Mutating an antibody Fv against an aminotransferase domain

The target is an aminotransferase class I/classII large domain-containing protein from a Dehalococcoidia bacterium.

Target sequence: MMEKFRIRRKIVHEGLNSIEGIDCRLPLGAFYAFPNISGTGLTSSEFAGKAFDEYGVALLSGTAFGKYGDNYIRISFANSEDNLSLAIDRLSKMIKDLH

Starting VH and VL, each numbered sequentially: VH: EVQLVQSGAEVKKPGASVKVSCKASGYNITSFYVYWVRQAPGQGLEWIGEIHLSLDDENFNEKFKSRATLTVDTSTSTAYLELSSLRSEDTAVYYCARDLFNIYWGQGTLVTVSS VL: DIQMTQSPSSLSASVGDRVTITCKASQNVLSFVAWFQQKPGKAPKGLIRSANILLSGVPSRFSGSGSGTDFTLTISSLQPEDFATYYCQQILSDVITFGQGTKVEIK

Predicted complex (target, then binder):
């Protein structure tokens, strides 16, 4: 249980920080990360919408946290390691496709 | 460009310690694991351990756990491996490396342990 | 610990040959295998991550396949610059392990 959780955190944290414009410093809880996506040029709602509609990645817009969340998204670790890695790859492609 | 530039070759006597540096440029060193791997002459790759400063997480190959210390200095963007109680079998090229998704390696640091 | 066993330990091949190197994990590592190339006196260079994803700048003649315990690196048409030692690596467990290496030599 703890080994799988550590590996999932490692995948998500390193994967997100490898994407241009995304800065994930610390997860707030055991099962979530809250990367800052302001460097992508998208709002959190635009990011979440595009990720879901065009790239098949479900995540939560930071506006769910109130008015100051527009630079953030929430990503859950509650998924298999392969699915988390796939999600990271899809987000990376999404950001590359913007430019 | 992401670059990992390591300190120069070292010659040490058995029982001494060595501290190898790995200066990162082109990214925020606190946002990724720094991995340490070594390669003895004519041998394969051996993982030593890893450290992630922002996550306050480190993990070691049990073989090295009692003798290895990993640190990161954010002001200089430099990771360090310190290996103590050196033996002749610690003679190897020591590498630092970054991460699972965009894999980068330092150029290597030869550490020679001889009496 | 998860052991990674490569086959063969070495092989001789000619330019233009198709080369296949296998790596077997002692436990299920899902798709978390990477492949590296190393030339004498040089640091390893990443080729493949996640079993089958080609890293940036790596020629398309390199490909990877497999999941679970059995993994393969293929070079579709060997070039002079491909004579090197190749390593697989698993990263699923807390303890990272490498295969013992496969030396590809010119025939």
């Amino acid at each position: 249980m703890m080994e799988k959780f550590r590996i999932r955190r490692k995948i998500v944290h390193e994967g997100l920080n490898s994407i241009e414009g995304i800065d994930c410093r610390l997860p707030l809880g055991a099962f979530y990360a809250f990367p800052n996506i302001s460097g992508t040029g998208l709002t959190s709602s635009e990011f979440a919408g595009k990720a879901f509609d065009e790239y098949g990645v479900a995540l939560l817009s930071g506006t769910a946290f109130g008015k100051y969340g527009d630079n953030y998204i929430r990503i859950s670790f509650a998924n298999s390691e392969d699915n988390l890695s796939l999600a990271i790859d899809r987000l990376s492609k999404m950001i590359k496709d913007l430019h | 460009e992401v670059q990992l530039v390591q300190s120069g070759a070292e010659v040490k006597k058995p029982g001494a310690s060595v501290k190898v540096s790995c200066k990162a440029s082109g990214y925020n060193i606190t946002s990724f694991y720094v991995y340490w791997v070594r390669q003895a002459p004519g041998q394969g790759l051996e993982w030593i351990g890893e450290i992630h400063l922002s996550l306050d997480d480190e993990n070691f190959n049990e073989k090295f756990k009692s003798r290895a210390t990993l640190t990161v200095d954010t002001s200089t963007s430099t990771a360090y491996l310190e290996l103590s109680s050196l033996r002749s079998e610690d003679t190897a090229v020591y590498y630092c490396a970054r991460d699972l998704f965009n894999i980068y390696w330092g150029q290597g640091t030869l550490v020679t342990v001889s009496s | 610990d998860i052991q990674m066993t490569q086959s063969p330990s070495s092989l001789s091949a000619s330019v233009g040959d198709r080369v296949t190197i296998t790596c077997k994990a002692s436990q299920n590592v899902l798709s978390f295998v990477a492949w590296f190339q190393q030339k004498p006196g040089k640091a390893p260079k990443g080729l493949i991550r996640s079993a089958n994803i080609l890293l940036s700048g790596v020629p398309s003649r390199f490909s990877g396949s497999g999941s679970g315990t059995d993994f393969t690196l293929t070079i579709s048409s060997l070039q002079p610059e491909d004579f090197a030692t190749y390593y697989c690596q698993q990263i699923l467990s807390d303890v990272i392990t490498f295969g013992q290496g496969t030396k590809v030599e010119i025939k």

Every structure and binding outcome here comes from a predictive model, not from measurement.

Design 1. The starting antibody, our first template, receives asparagine in place of VH Ser31 and tyrosine in place of VL Leu92. The serine rests on target Asn17, with a backbone hydrogen bond, and the leucine lies against target Glu81. The pair is predicted to improve binding and becomes the template. VH Asn31 stays on Asn17 and hydrogen-bonds to target Asp23, while VL Tyr92 packs against target Lys4 and Glu81 and hydrogen-bonds to the glutamate. Both may help by reaching acidic residues with a hydrogen-bond donor.

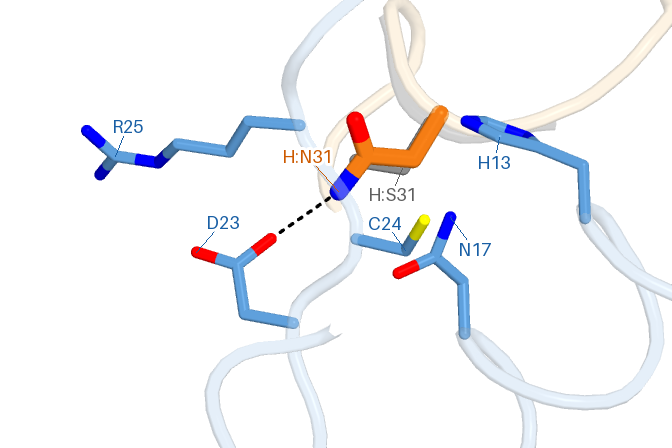
Asparagine in place of VH Ser31 near target Asn17 and Asp23, with the old side chain gray, the new one orange and target residues blue. The close-ups each come from a single predicted structure, whose polar contacts are dashed; only those that persist from model to model count as bonds in the text.

Design 2. Phenylalanine goes in place of VH Tyr35, which grazes target Lys10 and Glu14, and leucine in place of VL Asp94, which forms a salt bridge with target Arg6 and touches Glu3. This design ranks worse. VH Phe35 makes no stable contact, and VL Leu94 lies against target Glu3, Arg6 and Ile7. The added packing may not repay the loss of a charge and a hydroxyl on this polar surface.

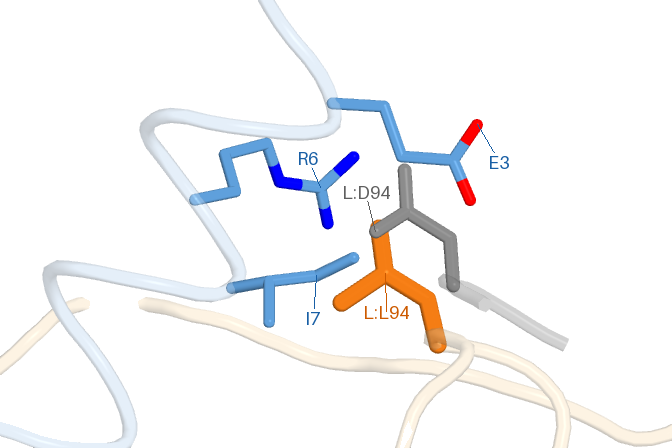
Leucine in place of VL Asp94, with target Glu3, Arg6 and Ile7.

Design 3. Here leucine stands in place of VL Ile91, which brushes target Ile7, and methionine in place of VL Tyr92, the partner of target Lys4 and Glu81. The result ranks far worse, and the model cannot place the antibody reliably. Methionine lacks tyrosine's ring and hydroxyl, a plausible cost, but the altered branching next door could also matter.

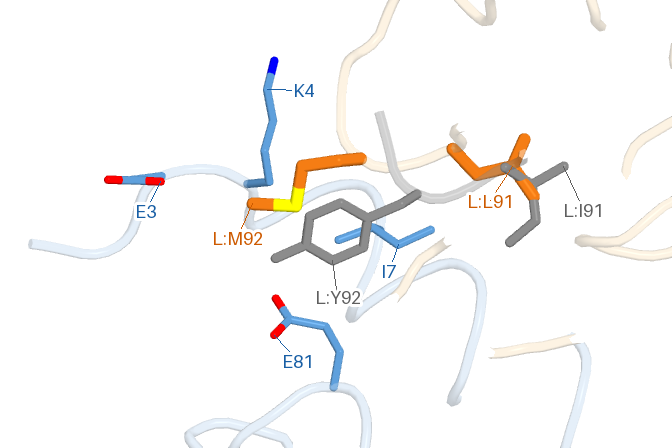
Leucine in place of VL Ile91 and methionine in place of VL Tyr92, with target Lys4, Ile7 and Glu81.

Design 4. Serine returns in place of VH Asn31, which contacts target Asn17 and Asp23, alongside glycine in place of VL Tyr92, which covers target Lys4 and Glu81. The mutations are predicted to impair binding severely, leaving no trustworthy pose. This sequence differs from the starting antibody only at VL 92, suggesting that the position needs a substantial side chain.

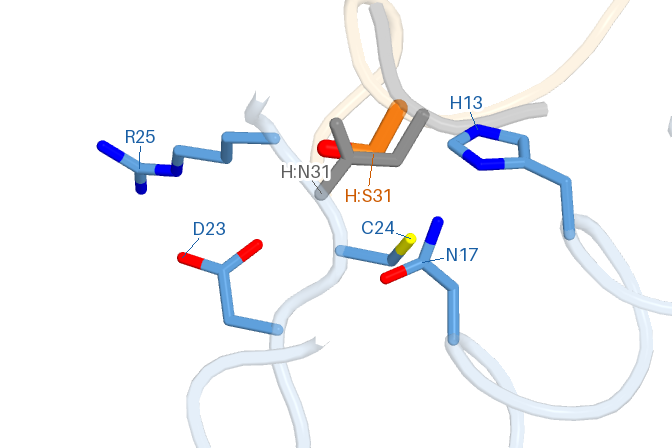
Serine in place of VH Asn31, with target His13, Asn17 and Asp23.

Design 5. The mutations are tyrosine in place of VH Glu50 and methionine in place of VH Asp57. The glutamate forms a salt bridge with target Lys10, and the aspartate pairs with target Arg6 and Arg9. The design ranks far worse, with no dependable binding mode. The likely reason is that a positively charged helix face loses its acidic partners, though their separate contributions are unknown.

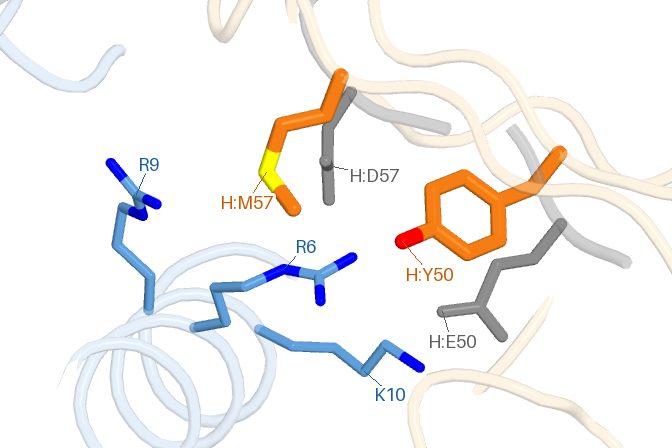
Tyrosine in place of VH Glu50 and methionine in place of VH Asp57, with target Arg6, Arg9 and Lys10.

Design 6. Leucine is put in place of VH Phe32, whose ring lies across target Glu14, Asn17 and Ser18, and phenylalanine in place of VH Ser54, which just reaches target Arg25. Predicted binding is greatly impaired, and the complex no longer settles into a clear arrangement. Leucine may cover the helix less well than a flat ring, or the bulky newcomer at VH 54 may crowd its surroundings.

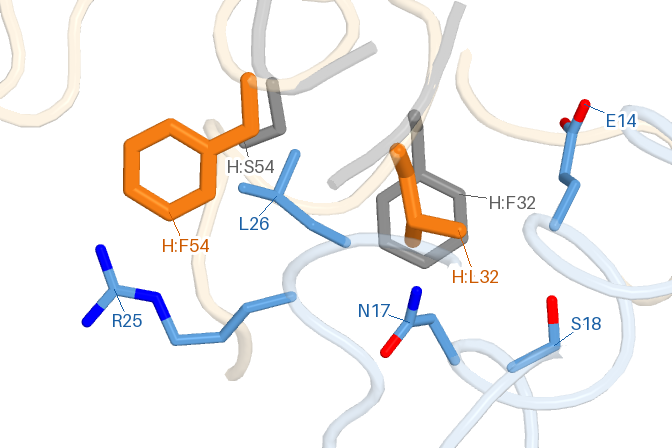
Leucine in place of VH Phe32 and phenylalanine in place of VH Ser54, with target Glu14, Asn17, Ser18 and Arg25.

Design 7. This design has arginine in place of VL Ser31, which hydrogen-bonds to target Asp82, and isoleucine in place of VL Tyr92, which contacts target Lys4 and Glu81. It ranks far worse and yields no credible pose. Arginine suits an acidic patch in charge but may be too long for a serine's space. Isoleucine, meanwhile, cannot supply tyrosine's hydrogen bond.

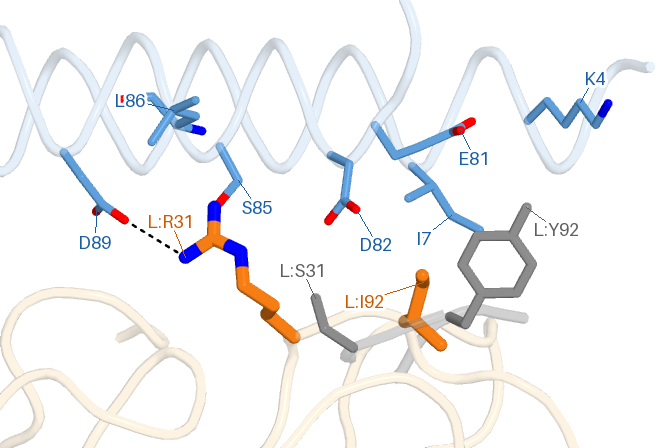
Arginine in place of VL Ser31 and isoleucine in place of VL Tyr92, with target Lys4, Glu81, Asp82 and Ser85.

Design 8. Phenylalanine in place of VH Tyr35, lightly touching target Lys10 and Glu14, is now paired with glycine in place of VL Phe32, which packs against target Ile11, Glu81, Asp82 and Ser85. A large impairment of binding is predicted, and the antibody's placement becomes uncertain. Design 2 kept a pose with the same VH mutation, so suspicion falls on removing the VL ring that spans two target helices.

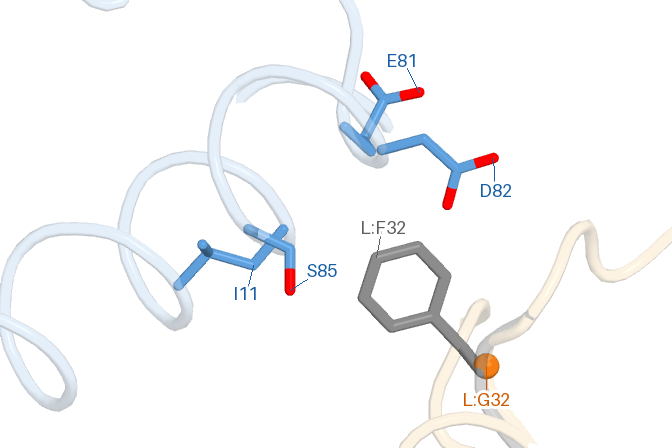
Glycine in place of VL Phe32, overlaid on the template's pose, with target Ile11, Glu81, Asp82 and Ser85.

Design 9. The template, still design 1, takes serine in place of VH His52, which hydrogen-bonds to target His13, and lysine in place of VL Leu30, which rests on target Asp82. This combination ranks better and becomes the template. VH Ser52 has no lasting contact, while VL Lys30 keeps the packing on Asp82 and adds a salt bridge to target Glu81. The repulsive approach of VH Asp99 to target Glu14 also disappears. Better charge matching is a plausible explanation, though neither mutation is tested alone.

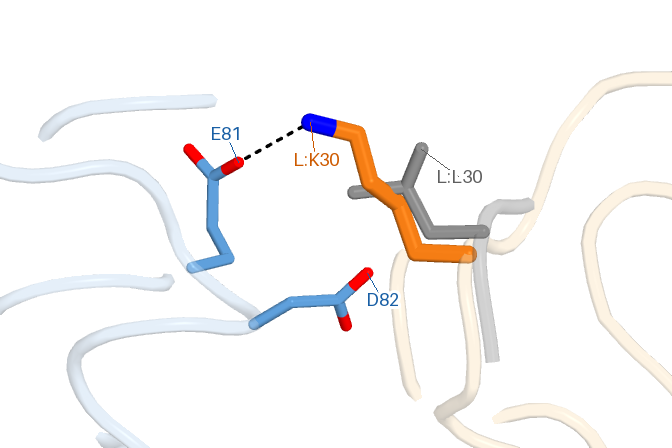
Lysine in place of VL Leu30, with target Glu81 and Asp82.

Design 10. Next come glycine in place of VH Ser54, which skims target His13 and Leu26, and arginine in place of VL Lys30, which engages target Glu81 and Asp82. The ranking is about the same, so the template stays. Both new residues touch those same neighbors only lightly. Retaining a positive charge near the acids may be enough, even without a defined salt bridge.

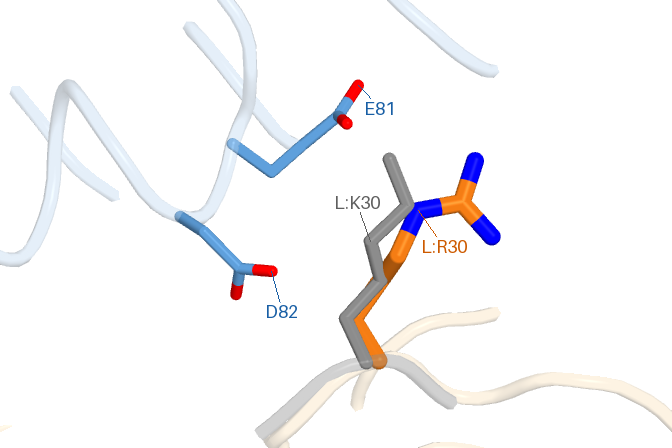
Arginine in place of VL Lys30, with target Glu81 and Asp82.

Design 11. Serine is introduced in place of VH Phe32, the ring on target Glu14, Asn17 and Ser18, with asparagine in place of VL Ser31, which is hydrogen-bonded to target Asp82. These mutations are predicted to impair binding sharply. VH Ser32 merely brushes target His13 and VL Asn31 target Ser85, while VL Phe32 loses contact with Asp82. Both chains seem to lose part of their footing.

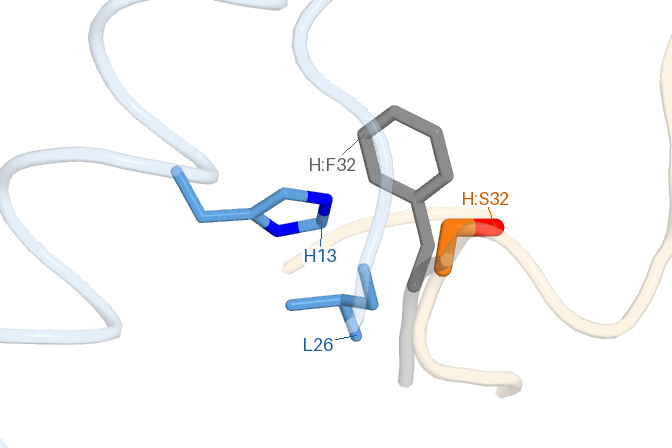
Serine in place of VH Phe32, with the earlier binder overlaid on the new pose and target His13 and Leu26 shown.

Design 12. Leucine in place of VH Phe32, which covers target Glu14, Asn17 and Ser18, is combined with aspartate in place of VL Arg49, a framework residue salt-bridged to target Asp89. The design ranks far worse, and no convincing complex emerges. The charge reversal would be expected to turn attraction into repulsion. Each design lacking the VH ring has also fared badly, though always with a second mutation.

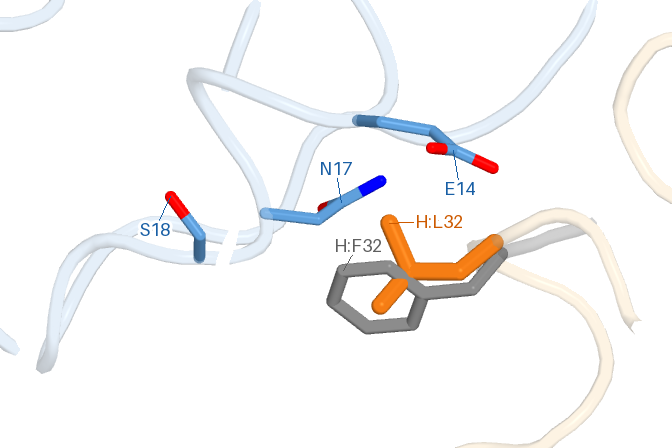
Leucine in place of VH Phe32, overlaid on the template's pose, with target Glu14, Asn17 and Ser18.

Design 13. This one carries glutamate in place of VL Phe32, which packs on target Ile11, Glu81, Asp82 and Ser85, and alanine in place of VL Ser93, which has no regular target contact. The model predicts much weaker binding. VL Glu32 hydrogen-bonds to Ser85 but leaves Ile11 and brings its negative charge close to Asp82, and VL Lys30 loses its salt bridge. With VL Ala93 still out of contact, the likelier cause is an acid replacing a ring in an acidic neighborhood.

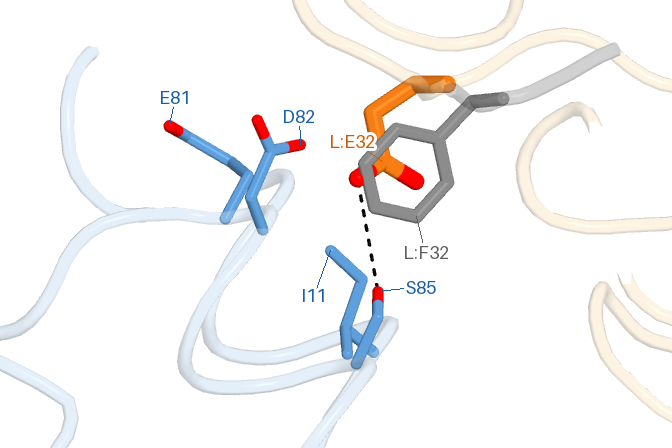
Glutamate in place of VL Phe32, with target Ile11, Glu81, Asp82 and Ser85.

Design 14. Threonine goes in place of VH Asn31, which hydrogen-bonds to target His13, Asn17 and Asp23, and glycine in place of VH Leu55, which packs on target His13 and Leu26. The pair ranks worse. VH Thr31 preserves the backbone bonds to His13 and Asn17 but misses Asp23, and VH Gly55 falls out of contact. Lost reach at either position could account for the decline.

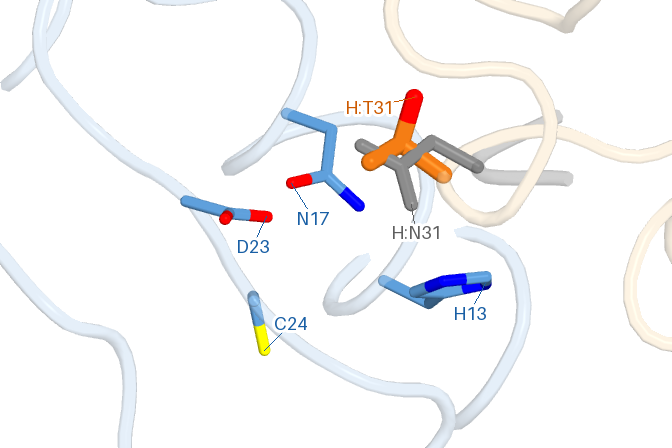
Threonine in place of VH Asn31, with target His13, Asn17 and Asp23.

Design 15. The template receives glycine in place of VH Tyr33, which packs on target Lys10 and Glu14, and asparagine in place of VL Asp94, which pairs with target Arg6 but sits near the like-charged Glu3. Together they are predicted to impair binding. VH Gly33 retains only a backbone hydrogen bond to Glu14, and VL Asn94 scarcely reaches Glu3 or Arg6. VH Asn31 also loses its bonds to target Asn17 and Asp23, hinting that the tyrosine helps seat the loop.

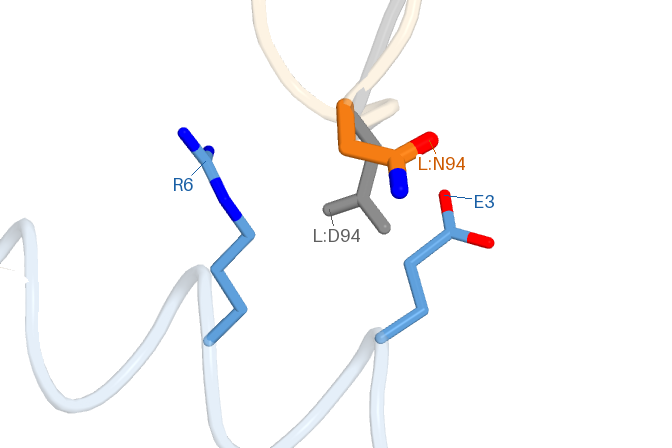
Asparagine in place of VL Asp94, with target Glu3 and Arg6.

Design 16. Glycine in place of VH Ser54, at the margin of target His13 and Leu26, is joined by leucine in place of VH Asp99, which grazes target Glu14. This design ranks better and becomes the template. VH Gly54 only brushes His13 and VH Leu99 makes no persistent contact, so new contacts do not explain the gain. The glycine brought no evident benefit in design 10, which points tentatively to the removal of a negative charge near Glu14.

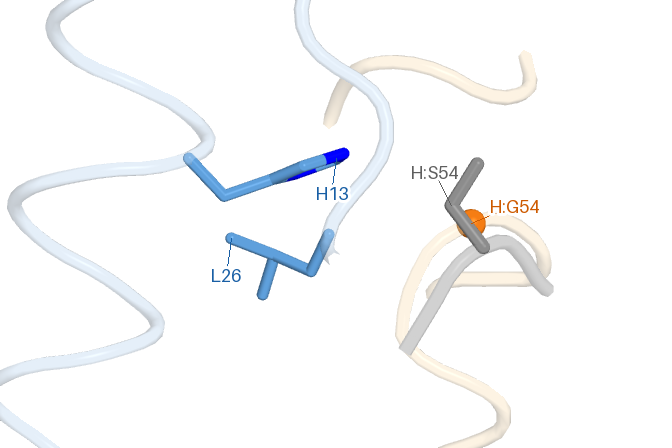
Glycine in place of VH Ser54, with target His13 and Leu26.

Design 17. Arginine is tried in place of VL Lys30, the salt-bridge partner of target Glu81, with alanine in place of VL Asp94, which lies between target Glu3 and Arg6. Predicted binding is essentially unchanged, and the template is kept. VL Arg30 packs on target Asp82 but approaches the positive Lys4, while VL Ala94 makes a backbone hydrogen bond to Glu3. Giving up the Arg6 salt bridge may be offset by relief from Glu3, so the losses in designs 2 and 15 need not stem from that bridge.

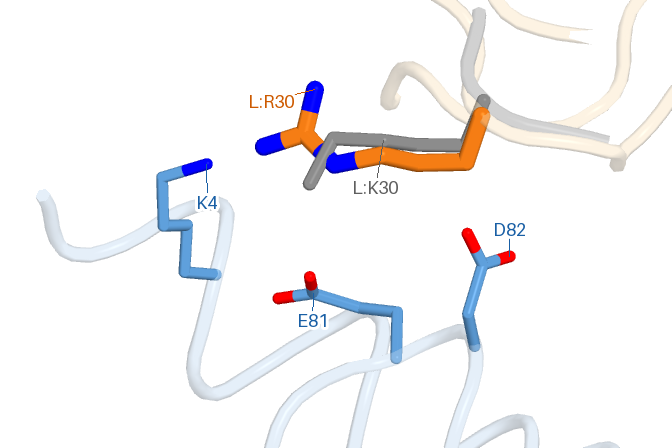
Arginine in place of VL Lys30, with target Lys4, Glu81 and Asp82.

Design 18. Glutamate stands in place of VH Asp57, which pairs with target Arg6, and tyrosine in place of VL Lys30, which pairs with target Glu81. The combination ranks worse. VH Glu57 forms salt bridges to both Arg6 and Arg9, but VL Tyr30 only packs on target Asp82, and VL Ser31 loses its backbone bond to that residue. Losing the positive charge beside the acids may outweigh the extra pairing.

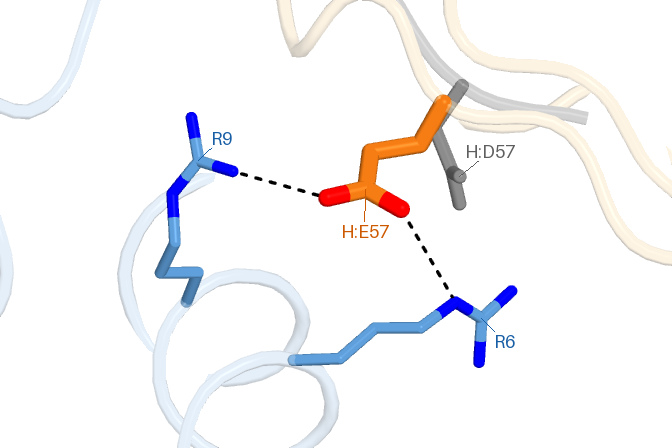
Glutamate in place of VH Asp57, with target Arg6 and Arg9.

The best overall is design 16, which carries VH Asn31, Ser52, Gly54 and Leu99 with VL Lys30 and Tyr92. It ranks far better than the starting antibody, and its predicted interface is moderately confident.

Final sequence: VH: EVQLVQSGAEVKKPGASVKVSCKASGYNITNFYVYWVRQAPGQGLEWIGEISLGLDDENFNEKFKSRATLTVDTSTSTAYLELSSLRSEDTAVYYCARLLFNIYWGQGTLVTVSS VL: DIQMTQSPSSLSASVGDRVTITCKASQNVKSFVAWFQQKPGKAPKGLIRSANILLSGVPSRFSGSGSGTDFTLTISSLQPEDFATYYCQQIYSDVITFGQGTKVEIK

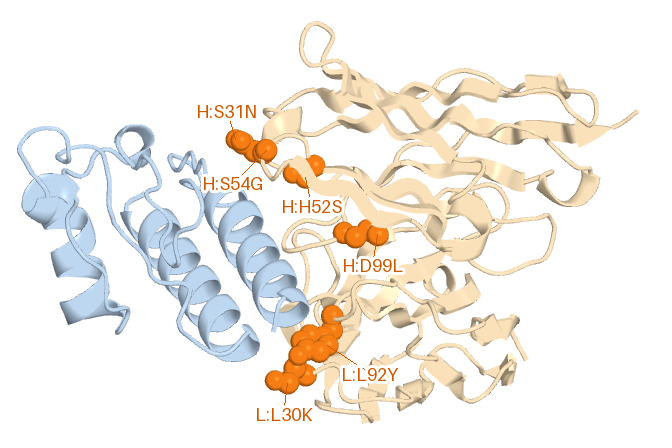
The final complex, with the target pale blue, the antibody pale orange and side chains that differ from the start as orange spheres.

For this target, the predictions favor charges matched to each patch, although paired mutations leave individual credit uncertain. The basic helix face at target Arg6 and Lys10 is best met by acids at VH 50 and 57, while the acid at VL 94 appears replaceable by alanine. The acidic helix prefers lysine or arginine at VL 30, near target Glu81 and Asp82, and arginine at VL 49, opposite target Asp89. A neutral residue at VH 99 appears to suit target Glu14.

Aromatic rings carry much of the modelled packing: VH Phe32 and Tyr33 around target Glu14, VH Phe101 on target Ile11, Gly15 and Ile88, VL Phe32 between target Ile11 and Glu81, and VL Tyr92 on Glu81. Around them, the predictions favor asparagine at VH 31 to reach target Asp23, leucine at VH 55 against target His13, serine at VL 31 beside target Asp82, and small residues at VH 52 and 54. They argue against trading the rings for smaller or nonaromatic side chains, stripping the VH acids from the basic face, or placing negative charge beside target Glu14, Asp82 or Asp89.